# Side-chain swaps in a minibinder against an anti-sigma factor antagonist

The target is an anti-sigma factor antagonist from the Terrabacteria group.

Target sequence: MTAATTRRERDADRPGSATAATGDRTMEIVIEPQNDGTAVVSLDGRLDFVTAGAVRQRIVETIKDGHEKLVVDLVSVPFIDSSGLGALIGGLKAARSAGGDLRIARVPEQTKVVLALTTLDRVFTAYPSVDDAMTGYAS

Starting binder: SREEVIEIIKRVAKKHGLDVKKLGPAALSVFADYLLEQGATSPEELERMIVEKLREIFSRNYKNPAFAEFFGVDLQ

The two are predicted to dock like this:
């Protein structure tokens, strides 16, 4: 009785389920450090005034951890505002100050228009895939 | 204000044959904030900046179907 209950309760602690319920409220930020000082920053959610500070901080922390060559994957970012752009600009400046760079990948079409409207399409190098953005670093 | 600049953007774009409705409120807000940061202080200066920016973007991107779709322009 007790042993069977303990075994079933262990299975009831599914970690993945809790993430789904929590992640819907903010931004999910996944940092995948690579060898050679690069990292992929995958963002899932709105990059706006609510989330921009956290995104900027995670990027800065990643750079401080020795990964100054960044690729930010925007495929799951359906919305970006001025604060979100500010976080990306701040991240770019921090990466370049550390001797690296910040590239963006899989940029939604609406976001490409936003970048053009603000002349930021001349500041950020946008890549059709994360792999394309990483190749430029490795080479 | 941002809201006032957004209305000016809509009016100026339409005056020049562009429809910015498909940009959505986020893109319009970002463009408005950008224009305010550039230091536009009068409606005439703001209109000039909007026209110049839209012409620049359109000139660079008129072959891009996504940009034509967002501005409601169908160049043949």
């Amino acid at each position: 009785m007790t042993a069977a209950t303990t075994r079933r309760e262990r299975d009831a602690d599914r970690p993945g389920s809790a993430t789904a319920a929590t992640g819907d409220r903010t931004m999910e930020i996944v940092i995948e450090p690579q060898n050679d000082g690069t990292a992929v920053v995958s963002l899932d959610g709105r990059l706006d005034f609510v989330t921009a500070g956290a995104v900027r901080q995670r990027i800065v922390e990643t750079i401080k951890d020795g990964h100054e060559k960044l690729v930010v994957d925007l495929v799951s970012v359906p919305f970006i505002d001025s604060s979100g752009l500010g976080a990306l600009i701040g991240g770019l400046k921090a990466a370049r100050s550390a001797g690296g760079d910040l590239r963006i990948a899989r940029v939604p079409e609406q976001t490409k228009v936003v970048l053009a409207l603000t002349t930021l399409d001349r500041v950020f190098t946008a890549y059709p895939s994360v792999d394309d953005a990483m190749t430029g670093y490795a080479s | 204000s941002r809201e006032e600049v957004i209305e000016i953007i809509k009016r100026v774009a339409k005056k020049h044959g562009l429809d910015v409705k498909k940009l959505g409120p986020a893109a319009l807000s970002v463009f408005a904030d950008y224009l305010l940061e550039q230091g536009a202080t009068s409606p005439e200066e703001l209109e000039r900046m909007i026209v110049e920016k839209l012409r620049e973007i359109f000139s660079r991107n008129y072959k891009n179907p996504a940009f034509a779709e967002f501005f409601g322009v169908d160049l043949q």

All structures and binding outcomes here are computed predictions, and none has been measured.

## Tyr34Lys, Arg60Asn and Phe70Arg

In the binder, Tyr34 on helix 2 touches target Thr118 and hydrogen-bonds to Thr119, Arg60 on helix 3 forms a salt bridge with target Asp121, and loop residue Phe70 lies against target Glu109, Gln110 and Val113. Replacing them is predicted to diminish binding, so the starting binder remains the parent sequence. No reliable placement emerges, and losing either ring or the salt bridge could be responsible.

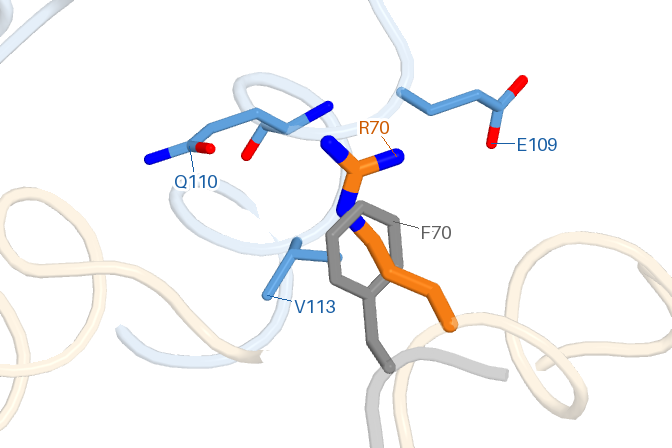
Phe70Arg, with the old side chain gray, the new one orange, and target Glu109, Gln110 and Val113 blue. Throughout, dashed lines are the polar contacts of just the one model drawn; the text follows the consensus of the predictions, so the two can differ.

## Leu23Tyr, Lys53Gln and Arg60Lys

Binder loop residue Leu23 touches target Val113 and Leu117, and its backbone hydrogen-bonds to Gln110. On helix 3, Lys53 meets target Leu117 and hydrogen-bonds to Thr119, while Arg60 pairs with target Asp121. The modelled interaction gets weaker, with uncertain geometry. Tyrosine may be too bulky here, though its effect is not isolated.

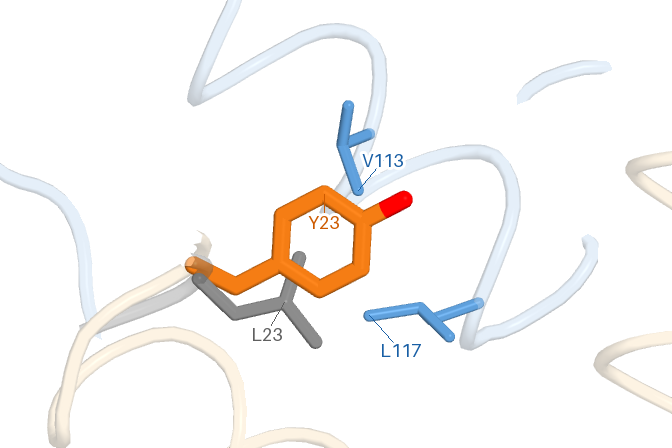
Leu23Tyr overlaid on the parent's pose, with target Val113 and Leu117.

## Ala27Ile, Tyr34Leu and Phe67Pro

On binder helix 2, Ala27 grazes target Gln110, Val114 and Leu117, and Tyr34 meets target Thr118 and Thr119. Loop residue Phe67 covers target Val113 and Ala116. These swaps are predicted to destabilize the complex. The new contacts are unresolved, but isoleucine might crowd the interface while the other swaps remove aromatic surface.

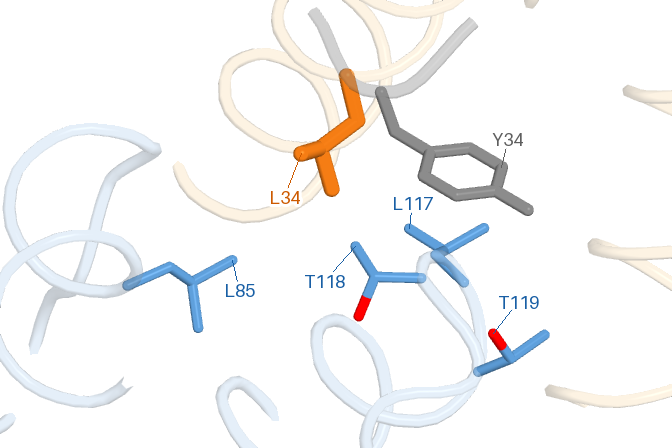
Tyr34Leu with target Leu85, Leu117, Thr118 and Thr119.

## Ala27Ser, Lys53Glu and Arg60Lys

Binder Ala27 brushes target Val114 and Leu117, Lys53 hydrogen-bonds to target Thr119, and Arg60 pairs with target Asp121. Predicted binding diminishes, and the binder finds no clear position. A hydroxyl beside nonpolar residues or the charge reversal could be costly.

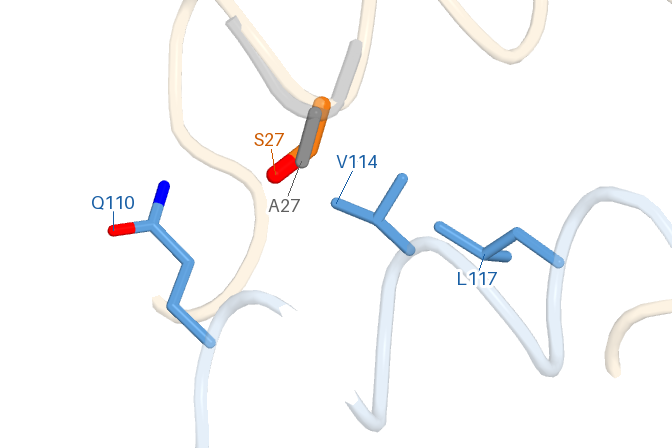
Ala27Ser overlaid on the parent's pose, with target Gln110, Val114 and Leu117.

## Leu23Pro, Phe31Trp and Phe70Val

Binder Leu23 and Phe70 both contact target Gln110 and Val113, while Phe31 on helix 2 rests against target Leu117. The modelled interaction weakens, leaving no dependable arrangement. Proline may distort the loop, or tryptophan may overfill its space.

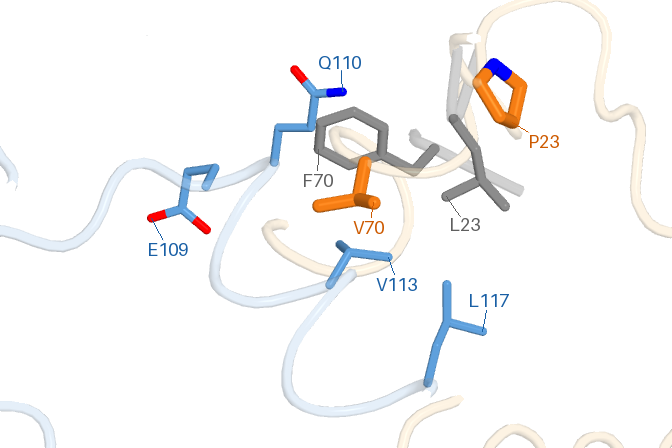
Phe70Val and Leu23Pro overlaid on the parent's pose, with target Glu109, Gln110, Val113 and Leu117.

## Phe31Ser

This variant changes only the binder's Phe31, the ring against target Leu117. The swap is predicted to destabilize the complex. Although the geometry is unclear, small, polar serine is probably a poor partner for leucine.

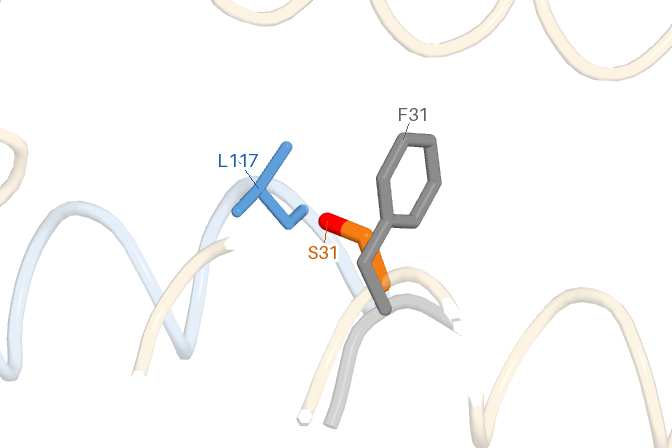
Phe31Ser overlaid on the parent's pose, with target Leu117.

## Lys53Ala

Binder Lys53 lies along target Leu117 and hydrogen-bonds to Thr119. Trimming it to alanine is predicted to diminish binding. The new contacts are unknown, but a methyl group cannot hydrogen-bond and probably lacks the reach needed here.

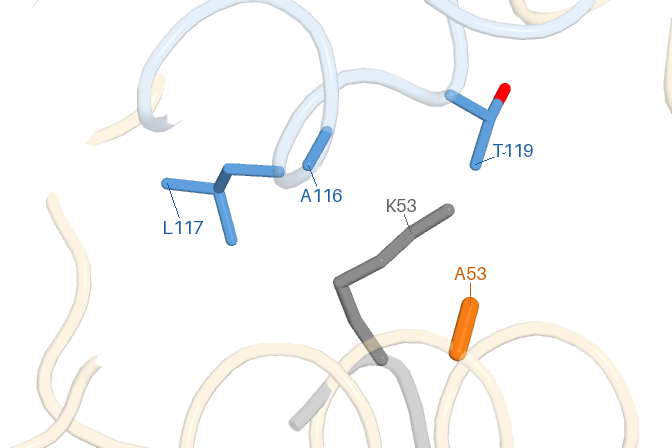
Lys53Ala with target Ala116, Leu117 and Thr119.

## Ile57Tyr, Arg60Asn and Ala66Lys

On binder helix 3, Ile57 contacts target Ala116 and Leu117, and Arg60 pairs with target Asp121. Loop residue Ala66 touches target Glu109. The modelled interaction gets weaker and lacks a trustworthy pose. Crowding by tyrosine and loss of the salt bridge are both plausible causes.

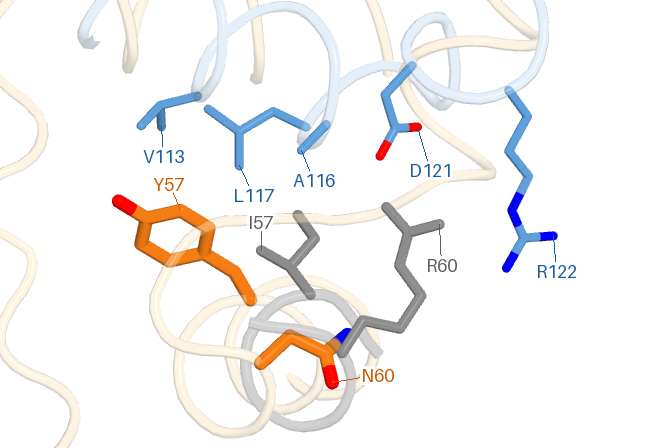
Ile57Tyr and Arg60Asn overlaid on the parent's pose, with target Val113, Ala116, Leu117, Asp121 and Arg122.

## Phe31Ile

A branched nonpolar side chain replaces the binder's ring against target Leu117. Predicted binding diminishes, and the placement is uncertain. Taken with serine, this suggests that shape matters here as well as hydrophobicity.

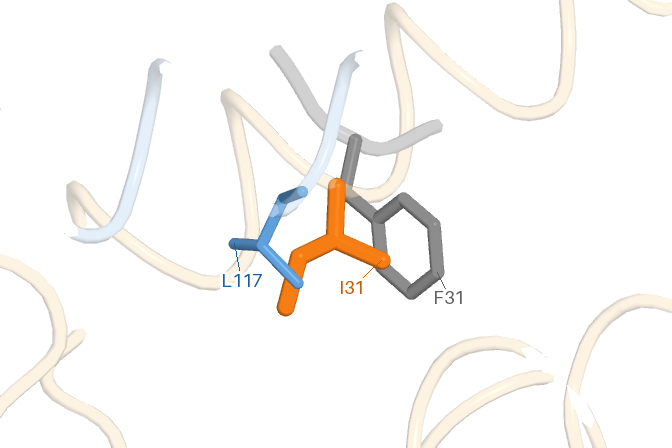
Phe31Ile overlaid on the parent's pose, with target Leu117.

## Phe70Asp

Binder Phe70, against target Glu109, Gln110 and Val113, becomes short and acidic. This is predicted to boost binding, and the variant becomes the parent sequence.

Asp70 makes no lasting target contact, and the binder shifts. Its Leu23 loses the hydrogen bond to target Gln110 and the contact with Val113, and its Ala66 leaves target Glu109. These losses do not explain the gain, though removing the ring may let the helices settle better.

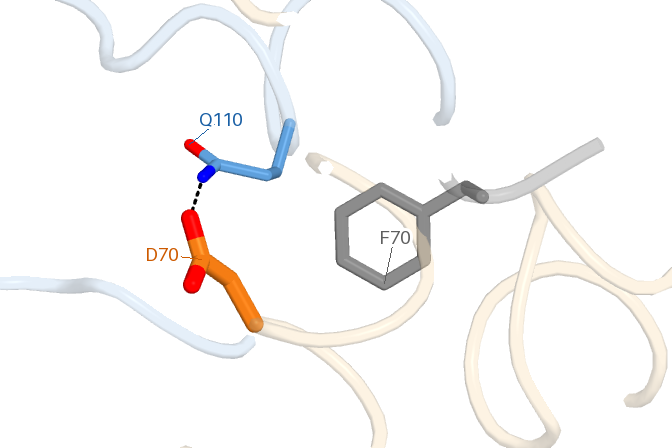
Phe70Asp with target Gln110, the old binder overlaid on the new pose.

## Val30Ala, Met49Glu and Ile57Val

Val30 on binder helix 2 sits against target Asp81 and Val114. On helix 3, Met49 has no consistent target partner, and Ile57 touches target Ala116 and Leu117. The swaps are predicted to destabilize the complex and are dropped.

Ala30 only skims target Val114 and Thr118, Glu49 stays out of contact, and Val57 keeps isoleucine's partners. Binder Tyr34 gains packing against target Thr119. Lost bulk at position 30 is the likeliest cause, though it is not tested alone.

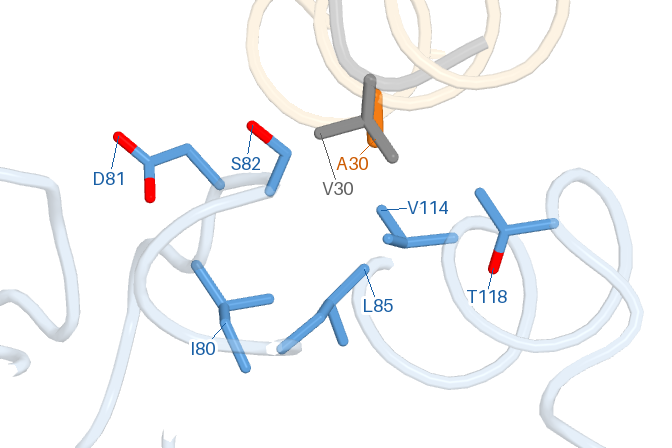
Val30Ala with target Ile80, Asp81, Ser82, Leu85, Val114 and Thr118.

## Ala26Asn, Lys53Arg and Asn61Tyr

Ala26 on binder helix 2 touches target Phe79. On helix 3, Lys53 now meets only target Leu117, and Asn61 has no regular target contact. The modelled interaction gets stronger, and all three swaps join the parent sequence.

The pose shifts again. Asn26 stays against target Phe79 and hydrogen-bonds to the Ile80 backbone. Arg53 hydrogen-bonds to the target's Ala116 backbone and leans on Thr119, while Tyr61 reaches target Ala116. Longer side chains may help by satisfying exposed backbone groups and widening the interface, but the credit cannot be divided.

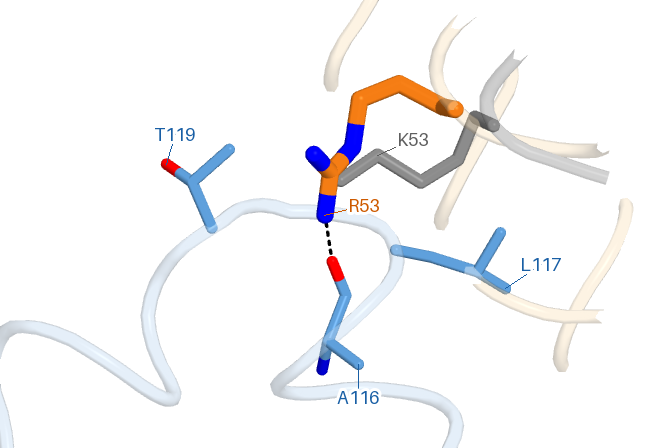
Lys53Arg with target Ala116, Leu117 and Thr119.

## Phe31Met

Flexible methionine replaces the binder's ring against target Leu117. This is predicted to diminish binding sharply, and no credible pose remains. Methionine is nonpolar but probably cannot reproduce the broad, rigid face of phenylalanine.

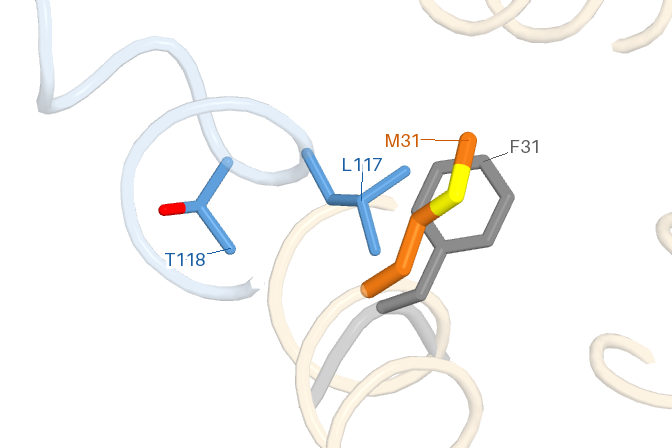
Phe31Met with target Leu117 and Thr118.

## Phe31Met, Glu37Lys and Glu52Arg

The same swap opposite target Leu117 comes with charge reversals at binder Glu37 (helix 2) and Glu52 (helix 3), neither in steady contact with the target. The modelled interaction gets much weaker, with unresolved geometry. Added positive charge apparently cannot offset the missing ring.

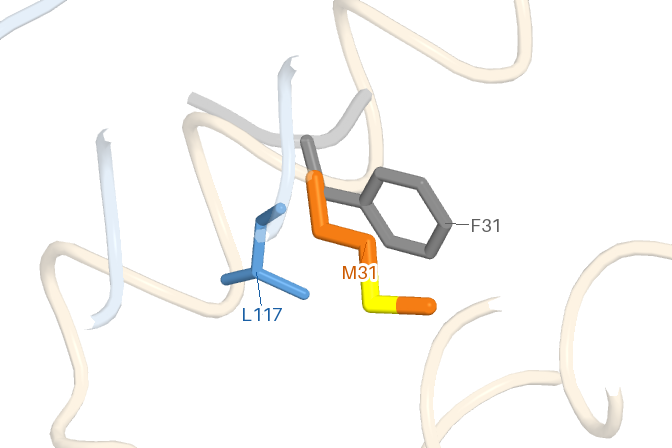
Phe31Met with target Leu117.

## Lys21Glu, Tyr34Phe and Ile57Val

Binder loop residue Lys21 has no persistent target contact, Tyr34 now touches only target Thr118, and Ile57 meets target Ala116 and Leu117. The variant is predicted to stabilize the complex greatly and becomes the parent sequence.

Phe34 and Val57 keep those partners, Glu21 remains unengaged, and binder Leu23 regains contact with target Leu117. Such modest changes do not explain so large a gain. Shedding a hydroxyl that no longer bonds to the target, or trimming position 57, may allow a closer fit. Ile57Val also appeared in a losing variant, so its own effect is uncertain.

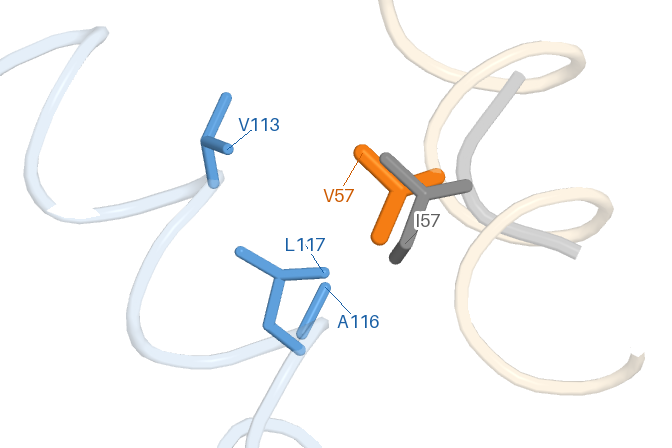
Ile57Val with target Val113, Ala116 and Leu117.

## Phe31Met, Glu52Arg and Asn64Leu

Binder Phe31 still rests on target Leu117, while Glu52 and loop residue Asn64 hold no stable target contact. The swaps are predicted to diminish binding and are discarded. Met31 does reach target Leu117 this time, while Arg52 and Leu64 find no partner. The improved parent may hold methionine in place despite a poorer fit.

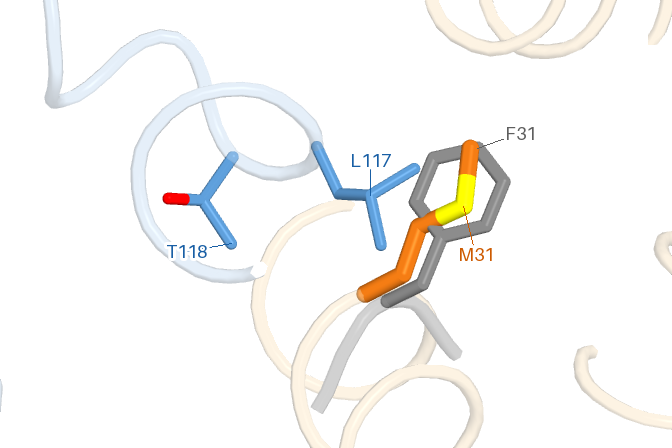
Phe31Met with target Leu117 and Thr118.

## What the predictions favor

The best design carries Lys21Glu, Ala26Asn, Tyr34Phe, Lys53Arg, Ile57Val, Asn61Tyr and Phe70Asp. It is predicted to bind far better than the starting binder, with a confidently modelled interface.

Final binder: SREEVIEIIKRVAKKHGLDVEKLGPNALSVFADFLLEQGATSPEELERMIVERLREVFSRYYKNPAFAEDFGVDLQ

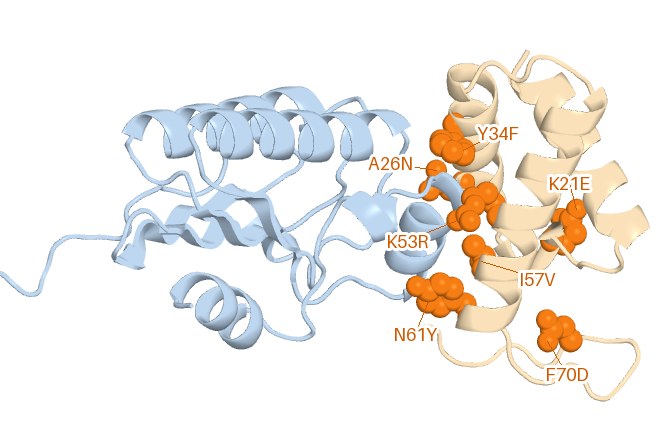
The final complex, with the target pale blue, the binder pale orange and the changed side chains as orange spheres.

The predictions favor a closely fitted nonpolar surface against the target's stretch from Lys112 to Thr118. Binder Leu23, Phe31 and Val57 surround target Leu117, Val30 meets target Val114 and Asp81, and Phe34 covers target Thr118. Binder Tyr61 now lies against target Lys112 and Val113. Phenylalanine at position 31 is the best-supported preference, since serine, isoleucine and methionine each diminish predicted binding alone.

Around this core, the favored design has polar side chains that reach specific partners. Binder Asn26 and Arg53 hydrogen-bond to the target backbone at Ile80 and Ala116 respectively, Asp33 bonds to target Ser82, and Arg60 forms a salt bridge with target Asp121.

The predictions argue against replacing binder Phe31, cutting position 53 down to alanine, or keeping phenylalanine rather than aspartate at position 70. Shrinking Val30 and replacing Leu23 or Arg60 also look unfavorable, although that evidence comes only from combined swaps.